Side-chain changes in a nanobody designed against a bacterial activator domain protein

The target was a protein from Gammaproteobacteria annotated as containing a bacterial transcriptional activator domain, and the sequence used may represent only one domain of it.

Target sequence: MFAEHLKALDLARDGQWEASHEIVQAHSDSFSSLIHAYLHRVEGDQSNAAYWYRRADEEVCQLSPEAELLSLYERCAQAGI

The binding site was largely helical, and the binder directed at it was a nanobody of 119 residues.

Starting nanobody sequence: QVQLVESGGGLVQAGGSLRLSCAASGITLIDYLVGWYRQAPGKERELVAGIIISKDLIYYADSVKGRFTISRDNAKNTVYLQMNSLKPEDTAVYYCAALNIYIEGLKYWGQGTQVTVSS

The two are predicted to dock like this:
């Protein structure tokens, strides 16, 4: 899943929301759900974002979008928990 | 051989400042997420500040936002953490880590530097 998670993050970083969303929507693992939540948070869809944070077993993120994105790269690089 | 060497830790009174340095050899930090982590006794290690130079992203934990500043000197292959308005709760061992964002599981850790903030 690493390569697909990284691709989704890179697409999100580059402003390619639809392409990033297409990747994470195809998967049900908790990290894909966390990236999915991020995508809805940055587009301003708070209720959909809350649904996906819950699916990822995470609290709704309170960081700036830029800081959350770094935290997602950090979790991706840590190779799991 | 890759090395991350932290320096700049020590004992300081509350309200004081310290500057930590993380100098790297054997890798170029531009390809890495460089993070400052801290671990206090009995607590889990936490990411305090991070930078991805190639993506122009910076992170601060809420507990240090406005007090700590991460920066880099690419010519010296070094990342810094300026810590201002230090509090006793900032007391911890501070670790520098370089996490490759393109190669799963490729990460390096420094040995840590102690920061002790007395009241």
């Amino acid at each position: 899943m690493f390569a697909e998670h990284l691709k989704a993050l890179d697409l999100a970083r580059d402003g390619q929301w639809e392409a990033s969303h297409e990747i994470v929507q195809a998967h049900s693992d908790s990290f894909s759900s966390l990236i999915h939540a991020y995508l809805h948070r940055v587009e301003g869809d708070q209720s959909n974002a809350a649904y996906w944070y819950r699916r990822a077993d995470e609290e709704v993120c309170q960081l700036s979008p830029e800081a959350e994105l770094l935290s997602l790269y950090e979790r991706c690089a840590q190779a799991g928990i | 051989q890759v090395q991350l060497v932290e320096s700049g830790g020590g004992l300081v009174q509350a309200g004081g400042s310290l500057r930590l340095s993380c100098a790297a050899s054997g890798i170029t930090l531009i390809d890495y997420l460089v993070g400052w982590y801290r671990q206090a006794p009995g607590k889990e290690r936490e990411l305090v500040a991070g930078i991805i130079i190639s993506k122009d992203l910076i992170y601060y934990a809420d507990s240090v936002k406005g007090r700590f500043t991460i920066s880099r000197d690419n010519a010296k292959n070094t990342v810094y953490l300026q810590m201002n308005s230090l509090k006793p709760e900032d007391t911890a061992v501070y670790y520098c880590a370089a996490l490759n964002i393109y190669i799963e599981g490729l990460k390096y850790w420094g040995q840590g530097t102690q920061v002790t903030v007395s009241s």

Residues are numbered sequentially along each chain, without an antibody numbering scheme. All structures and effects described here were computational: each design was judged by its modelled interface, and none by experiment.

At the site, a helix near the target's C terminus presented nonpolar surface at Ala67, Leu69, Leu70, Tyr73 and Ala77, alongside the polar Glu66, Glu74 and Gln78. The N-terminal helix contributed Phe2, Leu6, Asp10 and Arg13. The nanobody covered target Leu70 with Leu33 from CDR1 and Ile52, Leu57 and Tyr59 from CDR2. Its framework Tyr37 hydrogen-bonded to Glu74 and Gln78, while CDR3 reached toward Ala77 and Phe2. Each new design was made from, and compared with, the best so far, called the reference. The starting nanobody was the first reference.

The first design, L33W+I51F+Y59D, was predicted to diminish binding severely. Binder Leu33 had rested against target Leu70, Tyr73 and Glu74, and binder Tyr59 against Leu63, Ala67 and Leu70, whereas Ile51 had only grazed Leu70. The model could not place the variant reliably. Tryptophan may have crowded the helix, and aspartate put a charge where a ring had covered nonpolar surface, but the individual effects could not be separated.

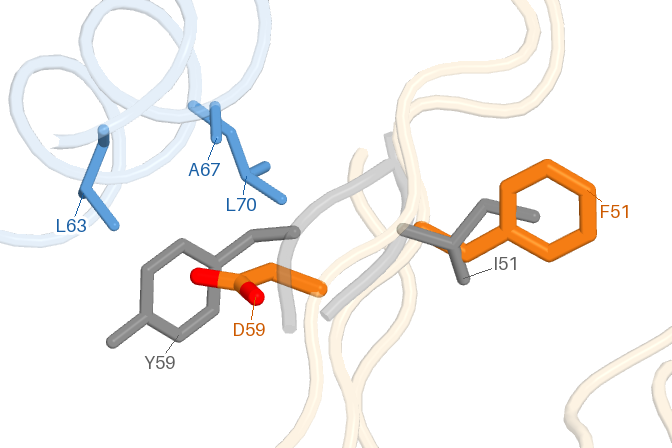
Changes Y59D and I51F near target Leu63, Ala67 and Leu70, with old side chains in gray, new ones in orange and target residues in blue. Only one of the repeated predictions is pictured each time, with dashes for its possible hydrogen bonds; the text goes by what most predictions agree on, which may be fewer bonds.

For G50W+E104Y+G105Y, the prediction was a large loss of binding. The binder's Gly50 had lain at the edge of target Leu70 and its Gly105 beside Ala77, while Glu104 had touched Phe2 and Ala79. No dependable complex emerged. Glycine can fit where a larger residue cannot, so putting aromatic rings at both glycine positions may have obstructed the approach to the helix.

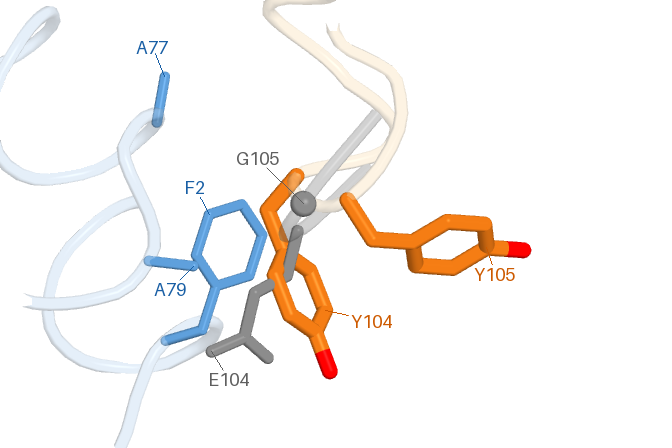
Changes E104Y and G105Y, laid onto the earlier design's pose, with target Phe2, Ala77 and Ala79.

Y59R on its own was predicted to diminish binding. The arginine met the same target residues as the tyrosine, Leu63, Ala67 and Leu70, but its flexible, charged chain was probably a poorer cover for them. Elsewhere, binder Leu33 lost contact with Tyr73, Leu47 lost Glu74, and Tyr37 lost its hydrogen bond to Gln78. A new backbone hydrogen bond from binder Gly105 to target Ala77 evidently did not compensate.

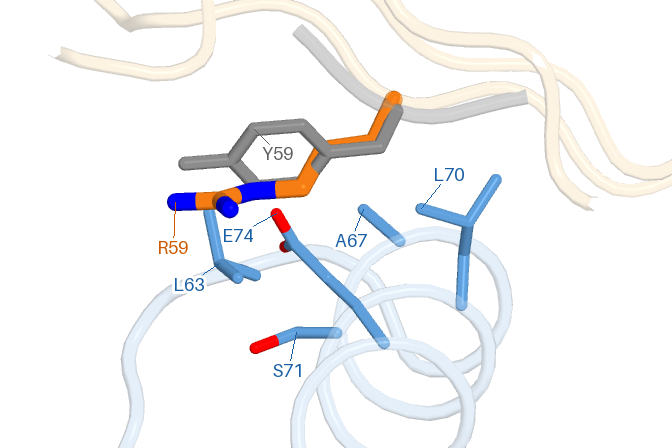
Change Y59R with target Leu63, Ala67, Leu70, Ser71 and Glu74.

K107S, in CDR3, was predicted to boost binding. Binder Lys107 had hydrogen-bonded to target Gln78, and the serine made no lasting contact with the target. However, the backbone of binder Gly105 now hydrogen-bonded to that of target Ala77. An exposed lysine must give up freedom and bound water to hold a hydrogen bond, so it may have contributed little, and removing it may have let the loop settle closer. This design became the reference.

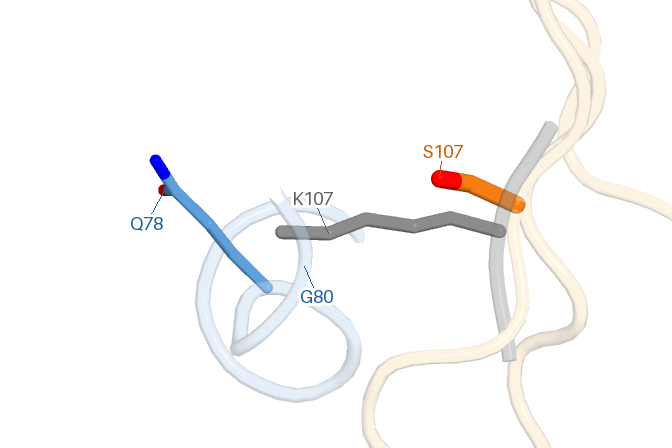
Change K107S with target Gln78 and Gly80.

The combination L29F+N100V+E104P was predicted to boost binding further. Binder residue 29 had no steady target contact before or after, and Val100 gave up the marginal contact that asparagine had made with Ala77. Pro104 kept the glutamate's contact with target Phe2 and added Gly80. Proline removes a charge next to an aromatic ring and restricts the backbone, which plausibly suited this part of the loop, although the gain could be credited only to the three changes together. All were carried forward in the new reference.

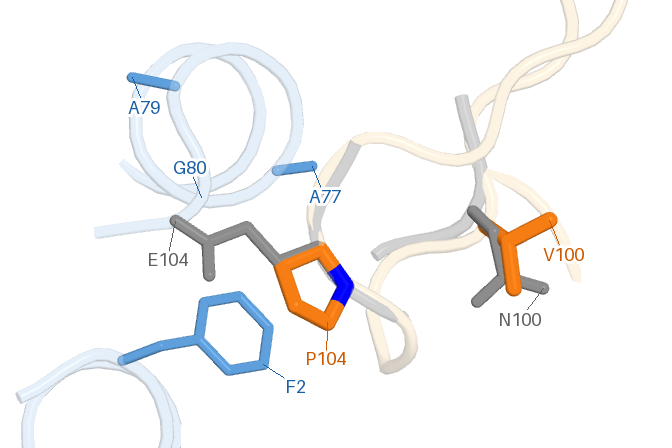
Changes E104P and N100V with target Phe2, Ala77, Ala79 and Gly80.

L33V+L99Y was predicted to diminish binding sharply. Binder Leu33 had spanned target Leu70, Tyr73 and Glu74, and Leu99 had lain against Gln78. The variant had no credible docking arrangement. The shorter valine may have left a gap over the helix, or the tyrosine may have been too large for its place. The reference kept both leucines.

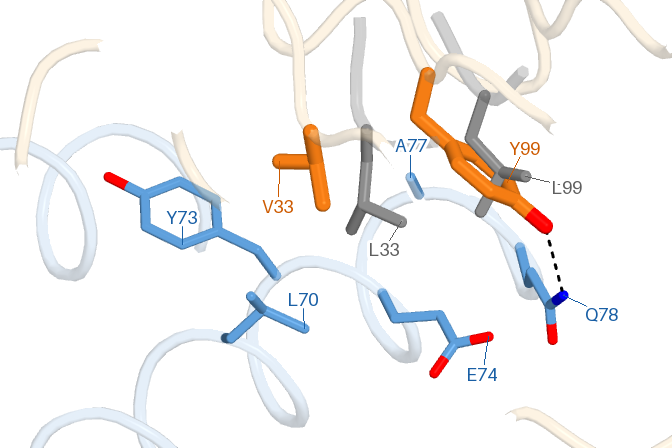
Changes L99Y and L33V with target Leu70, Tyr73, Glu74, Ala77 and Gln78.

With G105T, binding was predicted to diminish. The backbone hydrogen bond from this binder residue to target Ala77 survived, so the contacts did not explain the loss. One possibility was that a branched side chain strained a loop conformation that glycine adopted easily.

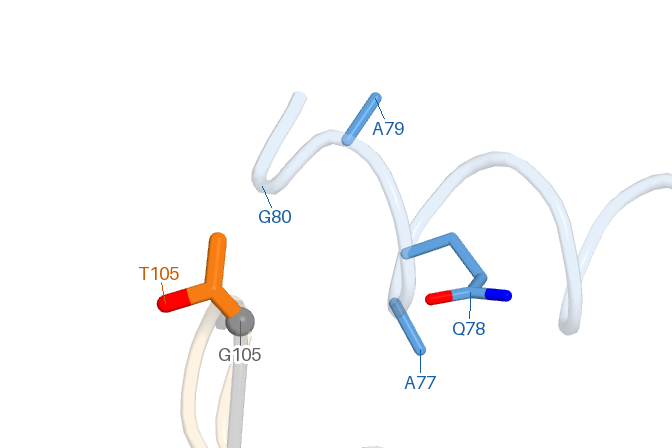
Change G105T with target Ala77, Gln78, Ala79 and Gly80.

At the neighbouring position, P104L was predicted to diminish binding greatly. Leucine touched target Phe2 and Gly80 just as proline had. Since both side chains are nonpolar and had the same partners, the value of binder Pro104 probably lay in its compact ring and its restraint of the backbone, which a greasy side chain alone could not supply.

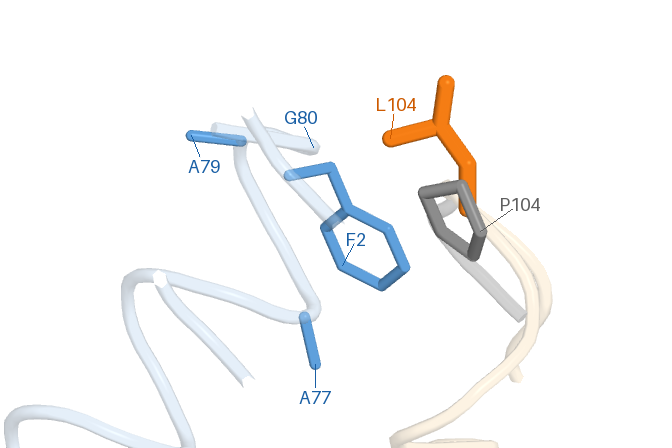
Change P104L with target Phe2, Ala77, Ala79 and Gly80.

A steep fall in binding was predicted for G50F. Binder Gly50 had made only glancing contact with target Leu70, yet with phenylalanine there the model found no trustworthy pose. This single change, consistent with the earlier design containing G50W, suggested that there was no room for a ring at this position. A residue with little contact was not necessarily free to grow.

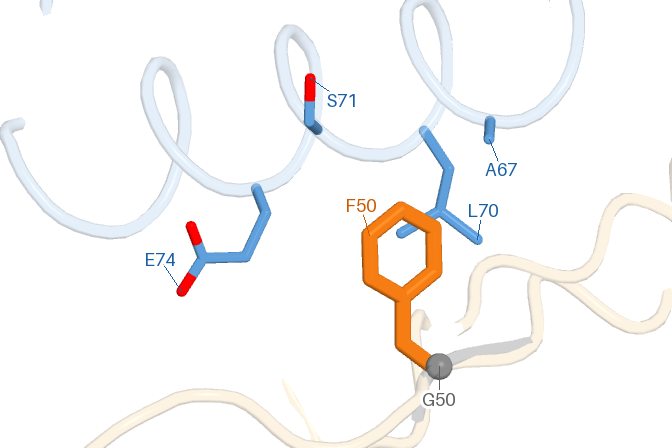
Change G50F, laid onto the earlier design's pose, with target Ala67, Leu70, Ser71 and Glu74.

I58V was predicted to leave binding essentially unchanged. Both isoleucine and valine merely skirted target Glu66, Ala67 and Leu70. Binder residue 58 lies between Leu57 and Tyr59, and in a strand such a side chain usually points away from its neighbours, which would explain why losing a methyl group mattered so little. The change was not retained.

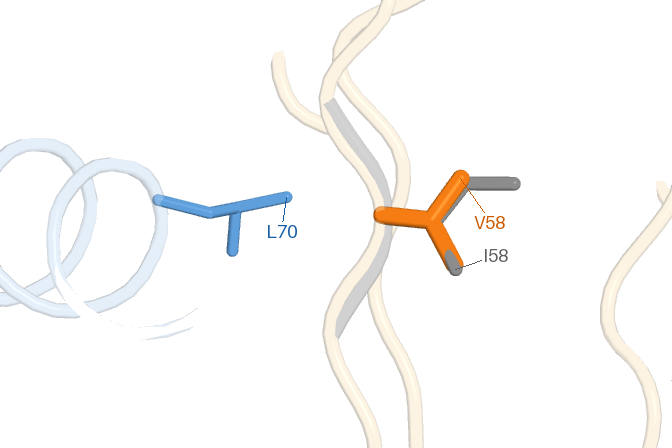
Change I58V with target Leu70.

Y102P, in CDR3, was predicted to diminish binding drastically. Binder Tyr102 had leaned on target Leu6, and the proline variant could not be positioned with confidence. Besides removing the aromatic ring, proline eliminates a backbone NH and limits the shapes a loop can take. The restraint that seemed to suit position 104 may have distorted the loop here.

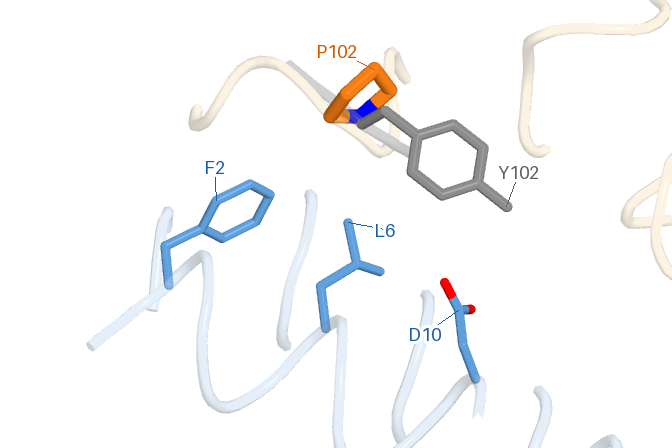
Change Y102P with target Phe2, Leu6 and Asp10.

Shortening a CDR2 side chain with L57A was predicted to diminish binding heavily. Binder Leu57 had nestled among target Arg13, Glu66, Leu69, Leu70 and Tyr73, touching both helices. With alanine, no well-defined complex remained. A methyl group probably could not fill that space, which marked the leucine as a likely hydrophobic anchor.

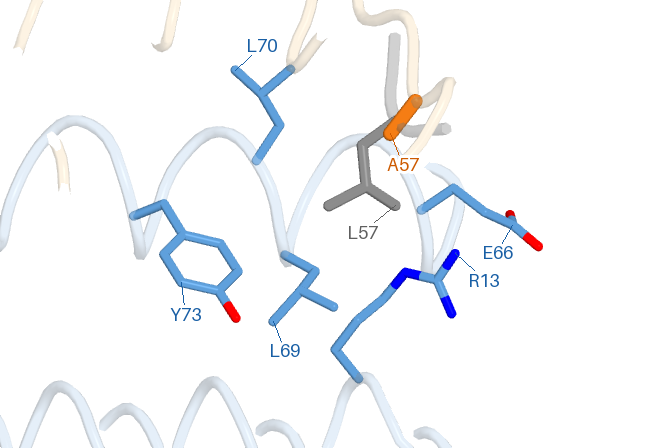
Change L57A, laid onto the earlier design's pose, with target Arg13, Glu66, Leu69, Leu70 and Tyr73.

The design L33T+K55R+L99I brought a large predicted drop in binding. Binder Lys55 had formed a salt bridge with target Asp10, made a backbone hydrogen bond with Arg13, and lain against Arg13 and Tyr73. Leu33 had covered Leu70, Tyr73 and Glu74, and Leu99 had met Gln78. The variant's placement was too uncertain to read new contacts. Arginine preserved the charge, but threonine and isoleucine branch closer to the backbone than leucine and may have fitted the helix poorly. No one change could be singled out.

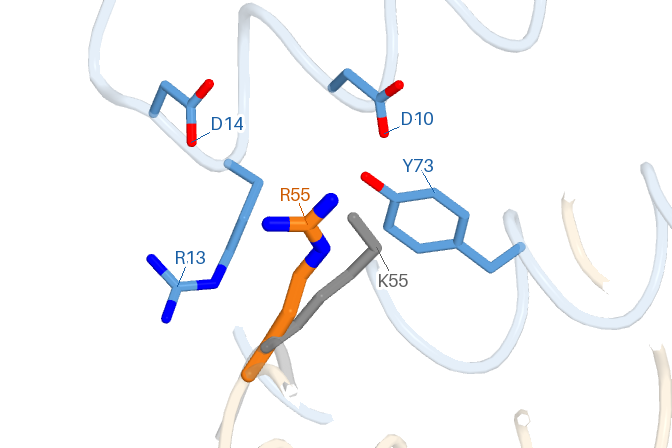
Change K55R, laid onto the earlier design's pose, with target Asp10, Arg13, Asp14 and Tyr73.

I51L made no appreciable difference to predicted binding. Like the isoleucine, the leucine only brushed target Leu70. This binder side chain probably served mainly the nanobody's own packing, where an isomer could substitute. The reference kept Ile51.

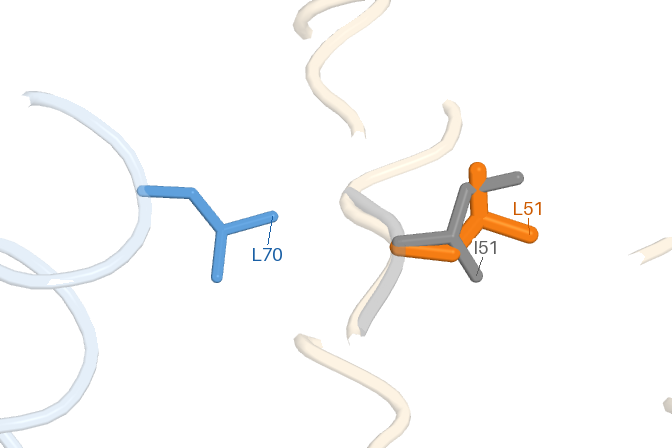
Change I51L with target Leu70.

Enlarging the ring with Y59W was predicted to diminish binding substantially. In the reference, binder Tyr59 lay across target Leu63, Ala67, Leu70 and Ser71. Tryptophan retained the helical contacts but lost Leu63, in the preceding loop. Taken with the arginine result, this suggested that the patch matched the particular shape of tyrosine, and that a larger aromatic surface was no replacement.

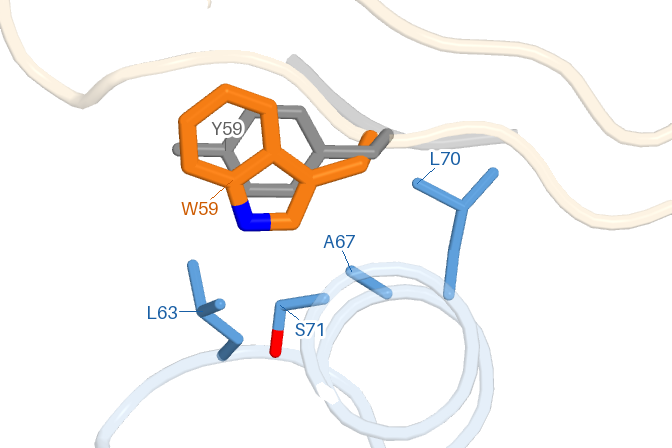
Change Y59W with target Leu63, Ala67, Leu70 and Ser71.

I30Y+K55Y was predicted to boost binding. Binder residue 30 had no persistent target contact in either form. Tyr55 gave up the lysine's salt bridge with target Asp10, but it hydrogen-bonded to Arg13 and lay against Arg13 and Tyr73, while binder Leu57 lost its contact with Arg13. An aromatic ring can pair well with both arginine and tyrosine, and it avoids placing a positive charge beside Arg13. That was a plausible source of the gain, although an indirect effect of Tyr30 could not be excluded. Both changes entered the reference.

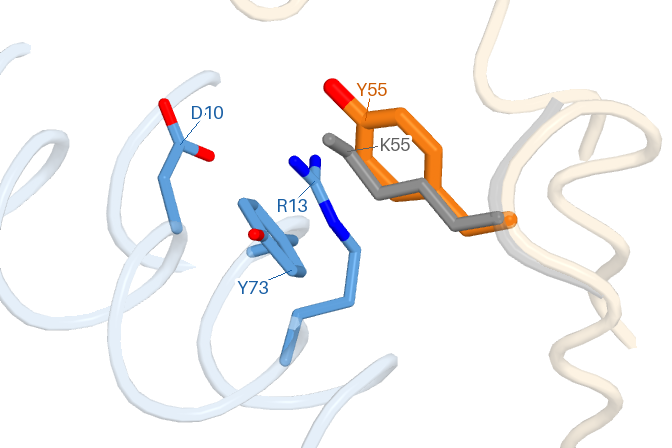
Change K55Y with target Asp10, Arg13 and Tyr73.

For Y102L+P104V, binding was predicted to diminish markedly. Binder residue 102, by now only lightly touching target Phe2 and Leu6, stayed that way as leucine, and Val104 kept the proline's contacts with Phe2 and Gly80. Elsewhere, binder Leu99 lost a contact with target Glu74. Such small differences hardly accounted for the size of the loss, though it agreed with the idea that Pro104 held CDR3 in shape.

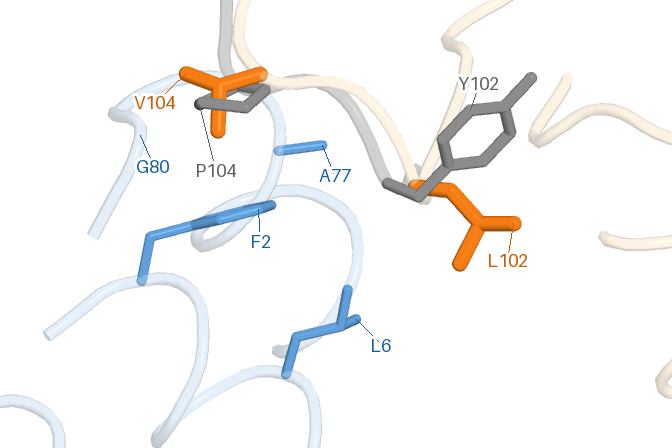
Changes P104V and Y102L with target Phe2, Leu6, Ala77 and Gly80.

I51Y+Y55R was predicted to diminish binding by a wide margin. Binder Arg55 restored the salt bridge to target Asp10, lay against Arg13 and Tyr73, and hydrogen-bonded to Tyr73 in place of Arg13. Tyr51 remained at the fringe of Leu70, and binder Leu99 again lost Glu74. The positive charge beside Arg13 may have been costly, or the bulky Tyr51 may have disturbed CDR2. In either case, regaining a salt bridge did not ensure a better design.

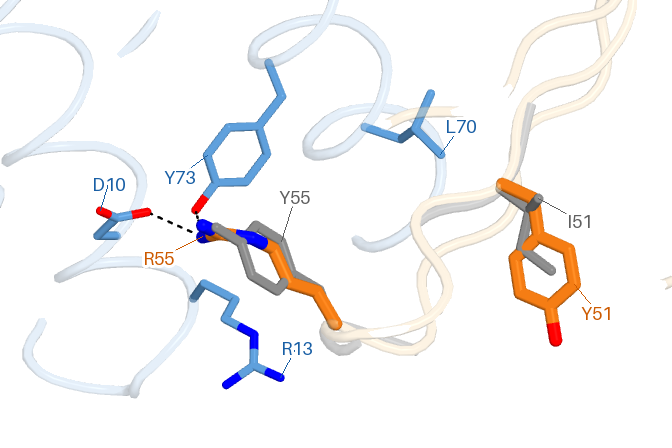
Changes Y55R and I51Y with target Asp10, Arg13, Leu70 and Tyr73.

The pair I58F+P104L was predicted to diminish binding. Binder Phe58 stayed as peripheral to target Glu66, Ala67 and Leu70 as isoleucine had been. Leu104 still touched Phe2 but met Ala79 instead of Gly80. Because P104L alone had been unfavourable in an earlier reference, the loss of proline was the likelier cause. Neither change was kept.

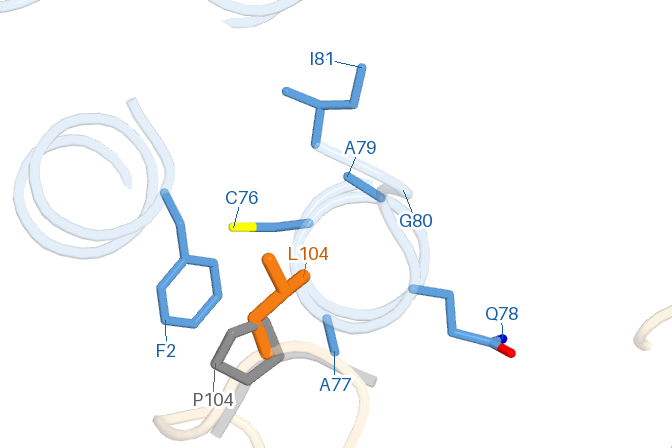
Change P104L with target Phe2 and the stretch from Cys76 to Ile81.

The best design overall was therefore the reference carrying L29F+I30Y+K55Y+N100V+E104P+K107S. It was predicted to bind far better than the starting nanobody, and its interface was modelled with confidence.

Final nanobody sequence: QVQLVESGGGLVQAGGSLRLSCAASGITFYDYLVGWYRQAPGKERELVAGIIISYDLIYYADSVKGRFTISRDNAKNTVYLQMNSLKPEDTAVYYCAALVIYIPGLSYWGQGTQVTVSS

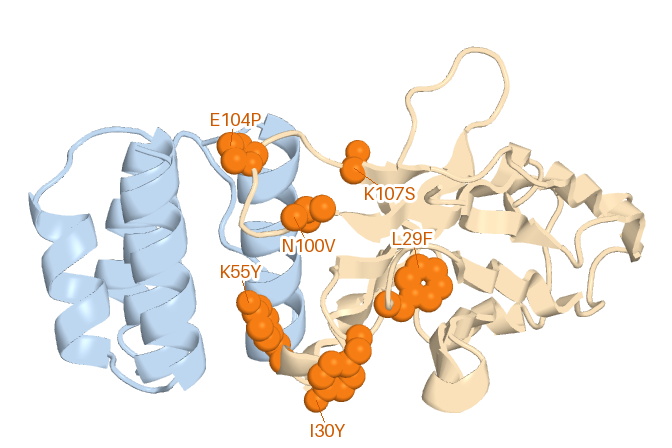
The whole final complex, with the target in pale blue, the binder in pale orange and side chains that differ from the start as orange spheres.

The predictions favoured a closely fitted, mostly nonpolar cover for the target helix around Leu70 and Tyr73. Binder Leu33, Ile52, Leu57 and Tyr59 supplied it, with Ile101 also meeting Tyr73 in the final design. Position 57 needed leucine's reach, position 59 did better with tyrosine than with arginine or tryptophan, and Gly50 left no apparent room for a ring. Every design that replaced Leu33 or Leu99 fared badly, though always with other changes present. Target Glu74 and Gln78 were met by hydrogen bonds from binder Tyr37 and by packing from Leu99, with Leu47 also against Glu74.

At the edges, the favoured design placed Tyr55 against target Arg13 and Tyr73, Pro104 against Phe2 and Gly80, and Gly105 in a backbone hydrogen bond with Ala77, while retaining Tyr102 and a small serine at 107. Binder positions 51 and 58 tolerated conservative aliphatic exchanges without benefit. The predictions argued against adding bulk over the central helix, shortening its hydrophobic partners, replacing Pro104 or Gly105, introducing proline at 102, and keeping a long charged side chain merely for an exposed hydrogen bond or salt bridge.